Student: The target is a bacterial NUDIX hydrolase, with this sequence: MNPPPVAAAPSATLVLLRDAPKGVEVLLVRRNRRLDFHGGAWVFPGGRIDDADRASGVGELDAARRAAVRELQEEAGLTVDPEPLLHVSTWTTPEIAPKRFRTLFFVARGDGAVQVDGGEIHDHRWIAPRVALEQQIAGELELPPPQHVTLLMIEPFASVDDVLDSVRASEPIDFTPRFVRSAGDPVCLYEGDAGYETGVLDAPGARHRLWLSAPQWRYERS

The starting minibinder is: MDIEALVRQIIDQYEREFGVDLGPDDPEEDREIKEDIINFISAFLRFLSGFFHFDDEEMIEMIEDFLRKFANEFEREIRRRRRRRRR

Tutor: All structures and binding effects here are predicted, and none of these binders has been made or tested.

Student: What happens in the first round, with L6I and F51K in the binder?

Tutor: The design is predicted to bind far more weakly. Originally, L6 in helix 1 touches target L35, and F51 in helix 2 nestles among target W91, T103, F105 and P146. The variant cannot be placed reliably, so its contacts are unknown. Burying a charged lysine in that largely nonpolar pocket is the likely problem, though L6I may contribute. The starting design remains the current lead.

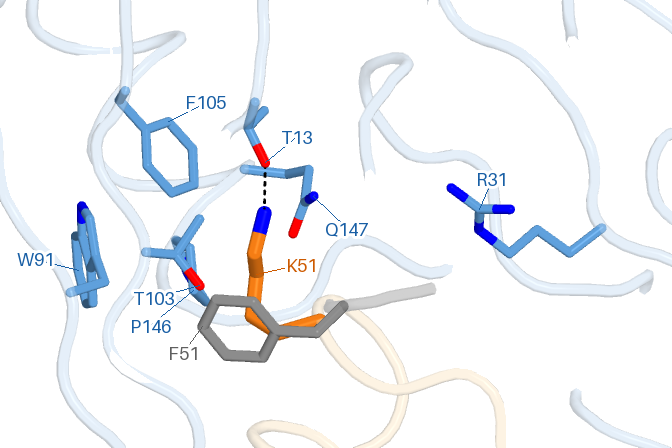
F51K near target W91, T103, F105 and P146, with the old side chain gray, the new one orange and target residues blue. The close-ups each come from a single predicted structure, whose polar contacts are dashed; the text goes by what most predictions agree on, which may be fewer bonds.

Student: What about F51L with F54L?

Tutor: The modelled interface improves, and this becomes the current lead. L51 keeps the phenylalanine's pocket contacts and adds a hydrogen bond from its backbone to target T103. In the following loop, position 54 trades contact with target F101 for a backbone hydrogen bond to target R33. Smaller nonpolar side chains may let the backbone settle closer, but neither substitution can be credited alone.

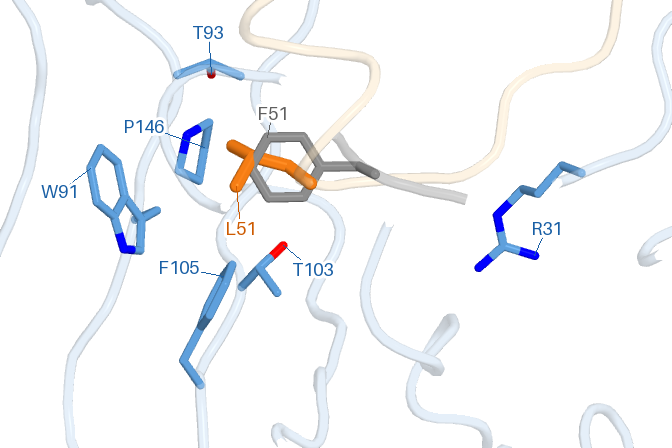
F51L among target W91, T103, F105 and P146.

Student: And I37L, D56F and I60V?

Tutor: They are predicted to be harmless, with no real gain, so the current lead stays. D56 in helix 3 lies against target R34 and L35 and hydrogen-bonds to their backbone, all of which phenylalanine gives up. Those contacts therefore seem dispensable in this design. Positions 37 in helix 2 and 60 in helix 3 have little or no contact with the target before or after.

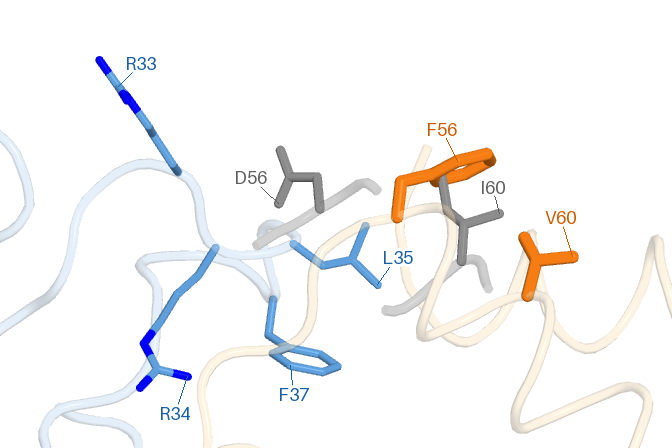
D56F and I60V, with target R33, R34, L35 and F37.

Student: How does the round with M1Q, F47V and H53N go?

Tutor: The predicted effect is negative, and none is kept. F47 in helix 2 spreads across target W91, T93, P94, P145, P146, P177 and F179, whereas valine reaches only P145 and F179. An aromatic ring suits such a surface of prolines and aromatics, so its loss probably explains the result. In the binder's loops, N53 gains hydrogen bonds to target R31 and E120, apparently too little to compensate, and position 1 stays peripheral.

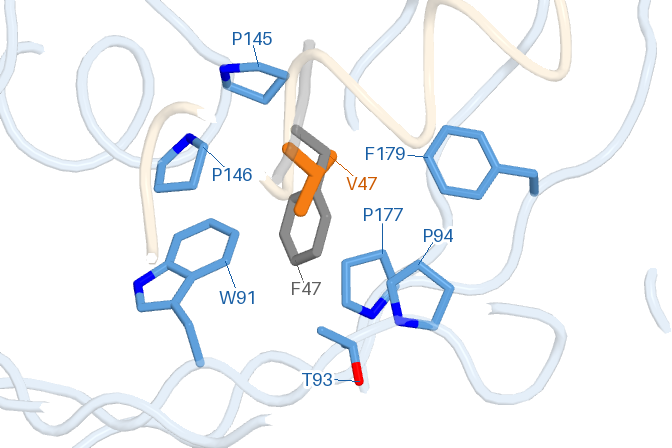
F47V beside target W91, P94, P145 and F179.

Student: What do L48N and S49L do?

Tutor: This pair in helix 2 is predicted to improve binding, and both join the current lead. Like the leucine, N48 touches target F101, but its amide also hydrogen-bonds to target T93 and the backbone of target K99. Position 49 only grazes the target, as either serine or leucine. Satisfying polar groups beside the nonpolar patch is a plausible source of the gain, although N48 is not seen in isolation.

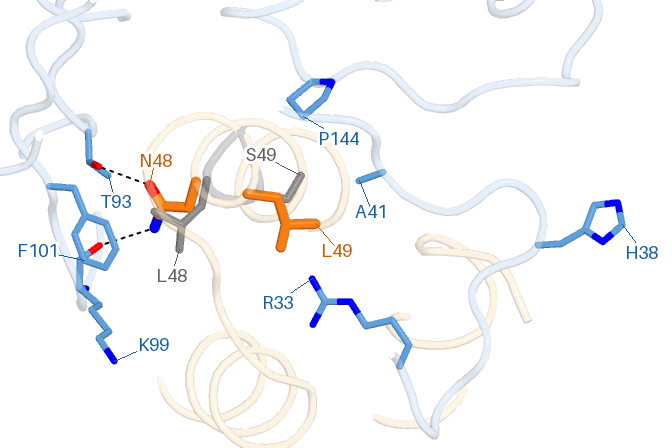
L48N and S49L, with target T93, K99, F101 and P144.

Student: Suppose we add G50T, L51N and I60Y.

Tutor: The modelled interface deteriorates sharply, so they are dropped. G50 in helix 2 hydrogen-bonds through its backbone to target Q147; threonine loses that bond and meets target F37 and A41. N51 bonds to target Q147 but abandons the pocket that leucine fills. Position 60 touches target L35 either way. Crowding at 50 and lost nonpolar contact at 51 could both be responsible.

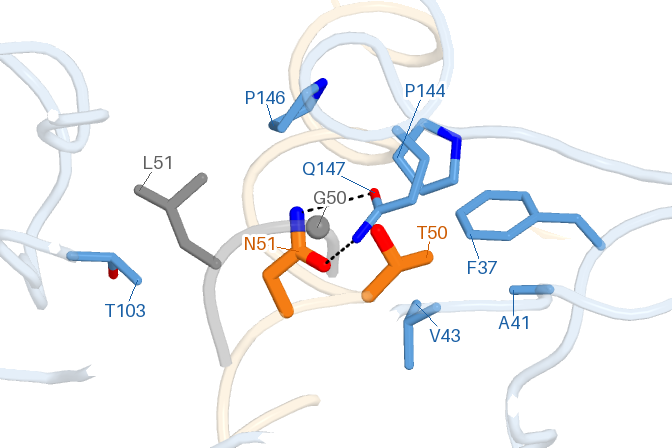
L51N and G50T near target F37, A41, T103 and Q147.

Student: How do F47Y and F66W fare?

Tutor: They are predicted to impair binding, and the current lead stands. Y47 retains the ring's contacts and adds a hydrogen bond to the backbone of target T92. In helix 3, W66 extends from target P98 to I96 and A97. These contacts do not explain the decline. Burying a hydroxyl may be costly, or losses elsewhere may matter, such as binder L51 parting from target F101.

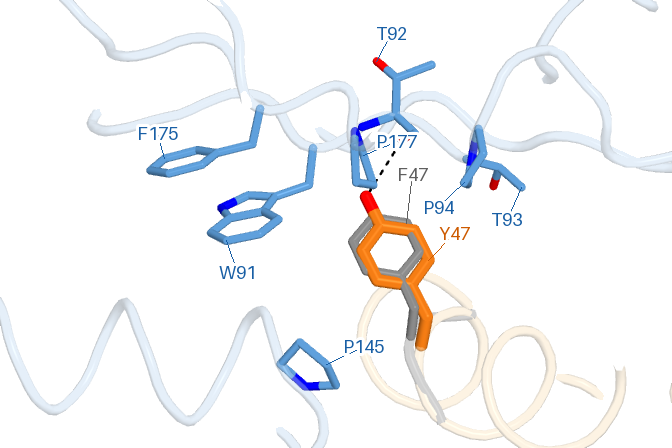
F47Y among target W91, T92, T93 and P94.

Student: What comes of L49F with D65P?

Tutor: The predicted effect is strongly negative, and neither is retained. Where L49 only brushes the surface, phenylalanine presses against target R33, D36 and F37. D65 touches target P98, and proline loses that contact. Proline also lacks the backbone hydrogen that a helix needs, so it may distort helix 3, though the extra bulk at 49 could hurt too.

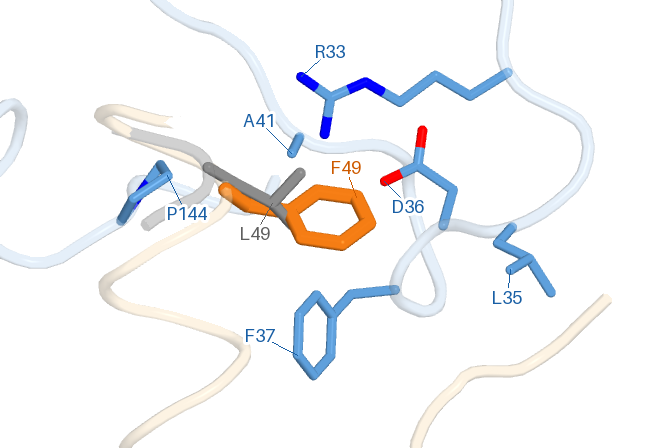
L49F beside target R33, D36 and F37.

Student: And the round with D2T, F40M and F52G?

Tutor: That design is predicted to bind more tightly and becomes the current lead. M40 in helix 2 keeps the phenylalanine's contacts with target F179, R181 and P186 and adds V180, perhaps because a flexible chain follows these strands better. In the loop, G52 gives up target R48 and most contact with target F101, while nearby binder L49 and L51 gain target F37 and F105, respectively. Glycine may let this segment relax. T2 stays at the margin, and the individual contributions cannot be separated.

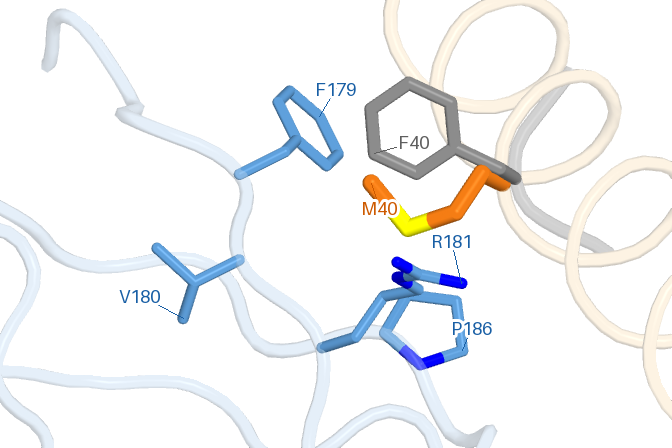
F40M against target F179, V180, R181 and P186.

Student: What is the effect of A43W and D56V?

Tutor: They are predicted to be very harmful and are discarded. The small A43 in helix 2 sits against target F179 and P186; tryptophan leaves F179 and reaches target L212 and W217. V56 loses the aspartate's hydrogen bonds to target R34 and L35, plus the salt bridge it makes with target R33 in the current lead. Since D56F is tolerated in an earlier design, I suspect the tryptophan wedges the helix away, but the lost salt bridge may also count.

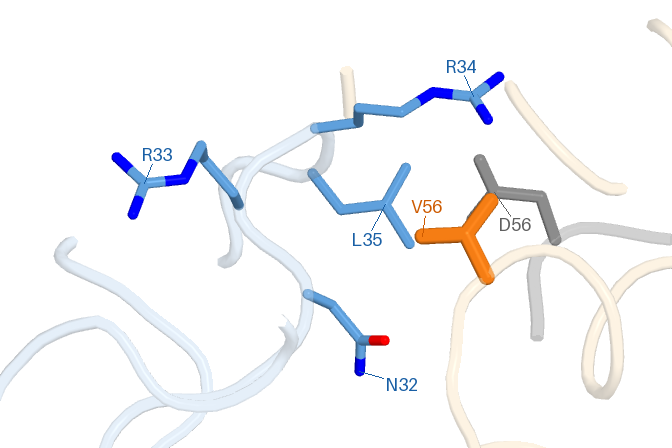
D56V near target N32, R33, R34 and L35.

Student: What about D36E and R82M?

Tutor: The predicted effect is neutral, so the current lead is unchanged. Either acid at position 36 in helix 2 forms a salt bridge with target R181, suggesting that this pairing tolerates a longer side chain. Position 82 in helix 3 makes no lasting contact with the target in either form.

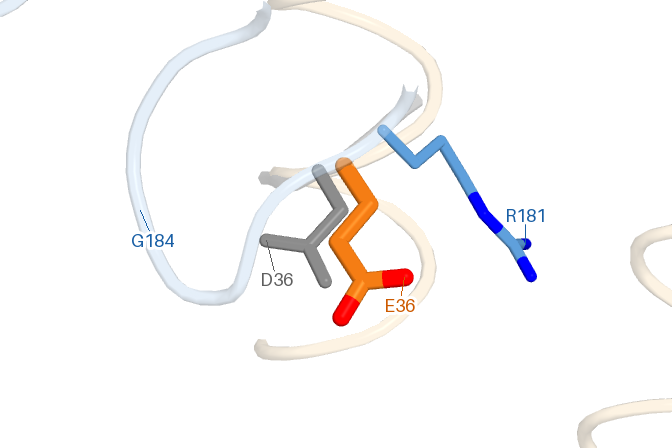
D36E with target R181 and G184.

Student: And I41V, F44M and E73D?

Tutor: The variant is predicted to bind about as tightly as the current lead and is not adopted. F44 in helix 2 rests on target P94, I96 and F179. Methionine loses P94 but holds the others, so another sizeable nonpolar side chain seems adequate. Binder positions 41 and 73 stay out of the interface.

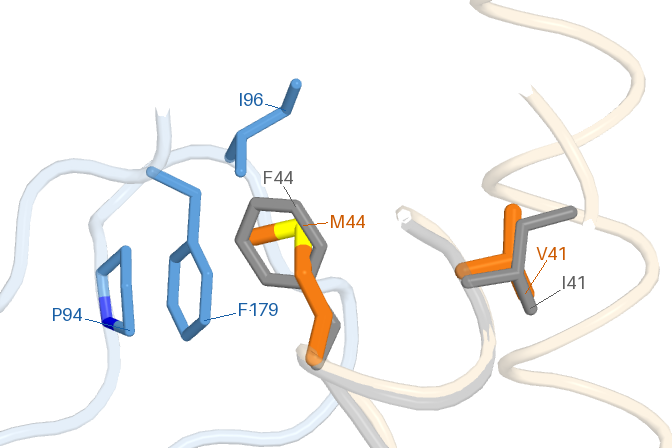
F44M and I41V, with target P94, I96 and F179.

Student: How does R46Y with D56S turn out?

Tutor: The pair is predicted to impair binding and is left behind. R46 in helix 2 forms a salt bridge with target E142 and lies along target P145 and W217. Tyrosine merely touches E142, with no charge to offer it. S56 keeps only contact with target L35. Each substitution removes a salt bridge, so either could contribute.

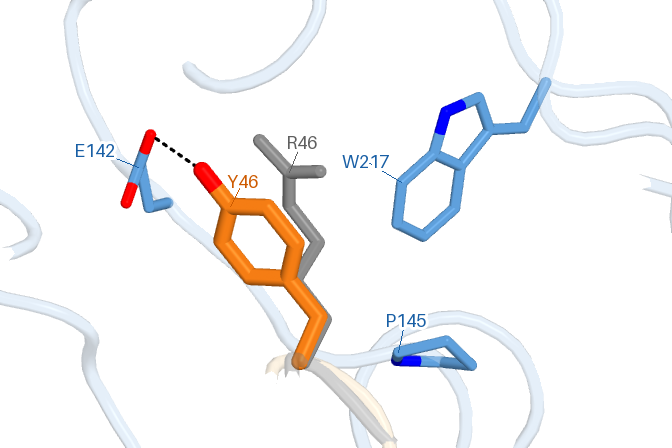
R46Y near target E142, P145 and W217.

Student: What happens with L6M and G50D?

Tutor: The modelled interface deteriorates greatly, and the current lead stays. M6 keeps target L35 but loses target F37. D50 loses the glycine's backbone bond to target Q147 and only skims target T13, V43 and Q147. A carboxylate in a tight spot with no positive partner seems the likelier cause.

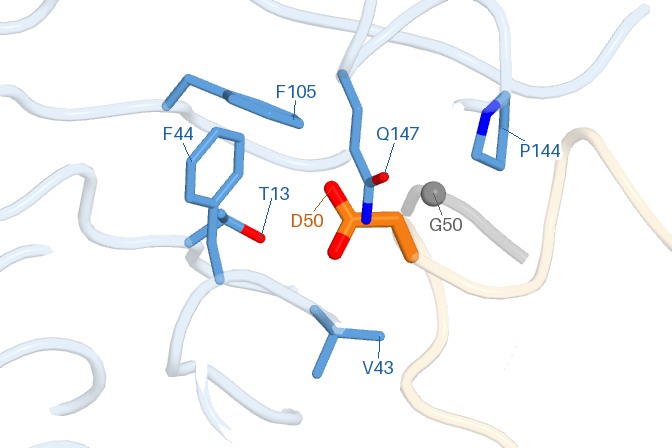
G50D among target T13, V43 and Q147.

Student: And N39Y, R46F and G50Y?

Tutor: This design is predicted to bind much more weakly and is set aside. Position 39 in helix 2 touches target P186 either way. F46 contacts target E142 and P144 but cannot form the arginine's salt bridge. Y50 lies against target V43, P144 and Q147, yet loses the backbone hydrogen bond. The new rings probably replace specific polar interactions with poorly accommodated bulk.

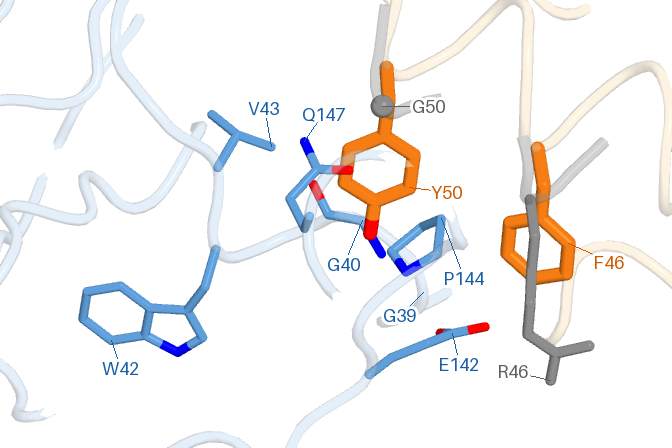
G50Y and R46F near target V43, E142, P144 and Q147.

Student: Which design is best overall?

Tutor: The one carrying D2T, F40M, L48N, S49L, F51L, F52G and F54L. It is predicted to bind far more tightly than the starting design, and its interface is modelled with confidence.

Its sequence is: MTIEALVRQIIDQYEREFGVDLGPDDPEEDREIKEDIINMISAFLRFNLGLGHLDDEEMIEMIEDFLRKFANEFEREIRRRRRRRRR

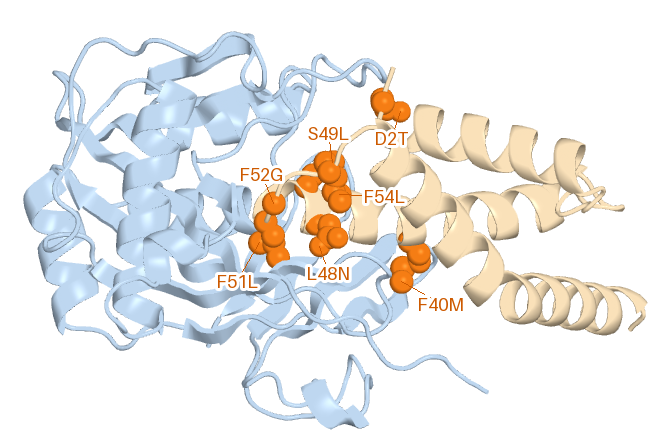
The final complex, with the target pale blue, the binder pale orange and side chains that differ from the start as orange spheres.

Student: So what does this target want from a binder?

Tutor: The predictions favor a nonpolar core on helix 2: phenylalanine at 47 against the target's prolines and aromatics, and leucine at 51 in the pocket by target W91 and F105. Beside target F179, they favor methionine at 40 and accept phenylalanine or methionine at 44. Small residues seem to let the helix sit close, with alanine at 43 and glycine at 50, whose backbone bonds to target Q147.

Around that core, the favored design pairs binder R46 with target E142, N48 with target T93 and K99, and an acid at 36 with target R181. Its following loop carries glycine at 52 and leucine at 54. Binder D56 engages target R33 to L35, though the evidence that it is needed is mixed.

The predictions argue against polar or charged residues at 51, larger ones at 43 or 50, valine or tyrosine at 47, aromatics at 46 and proline within helix 3. Because every round combines substitutions, each of these preferences is an inference.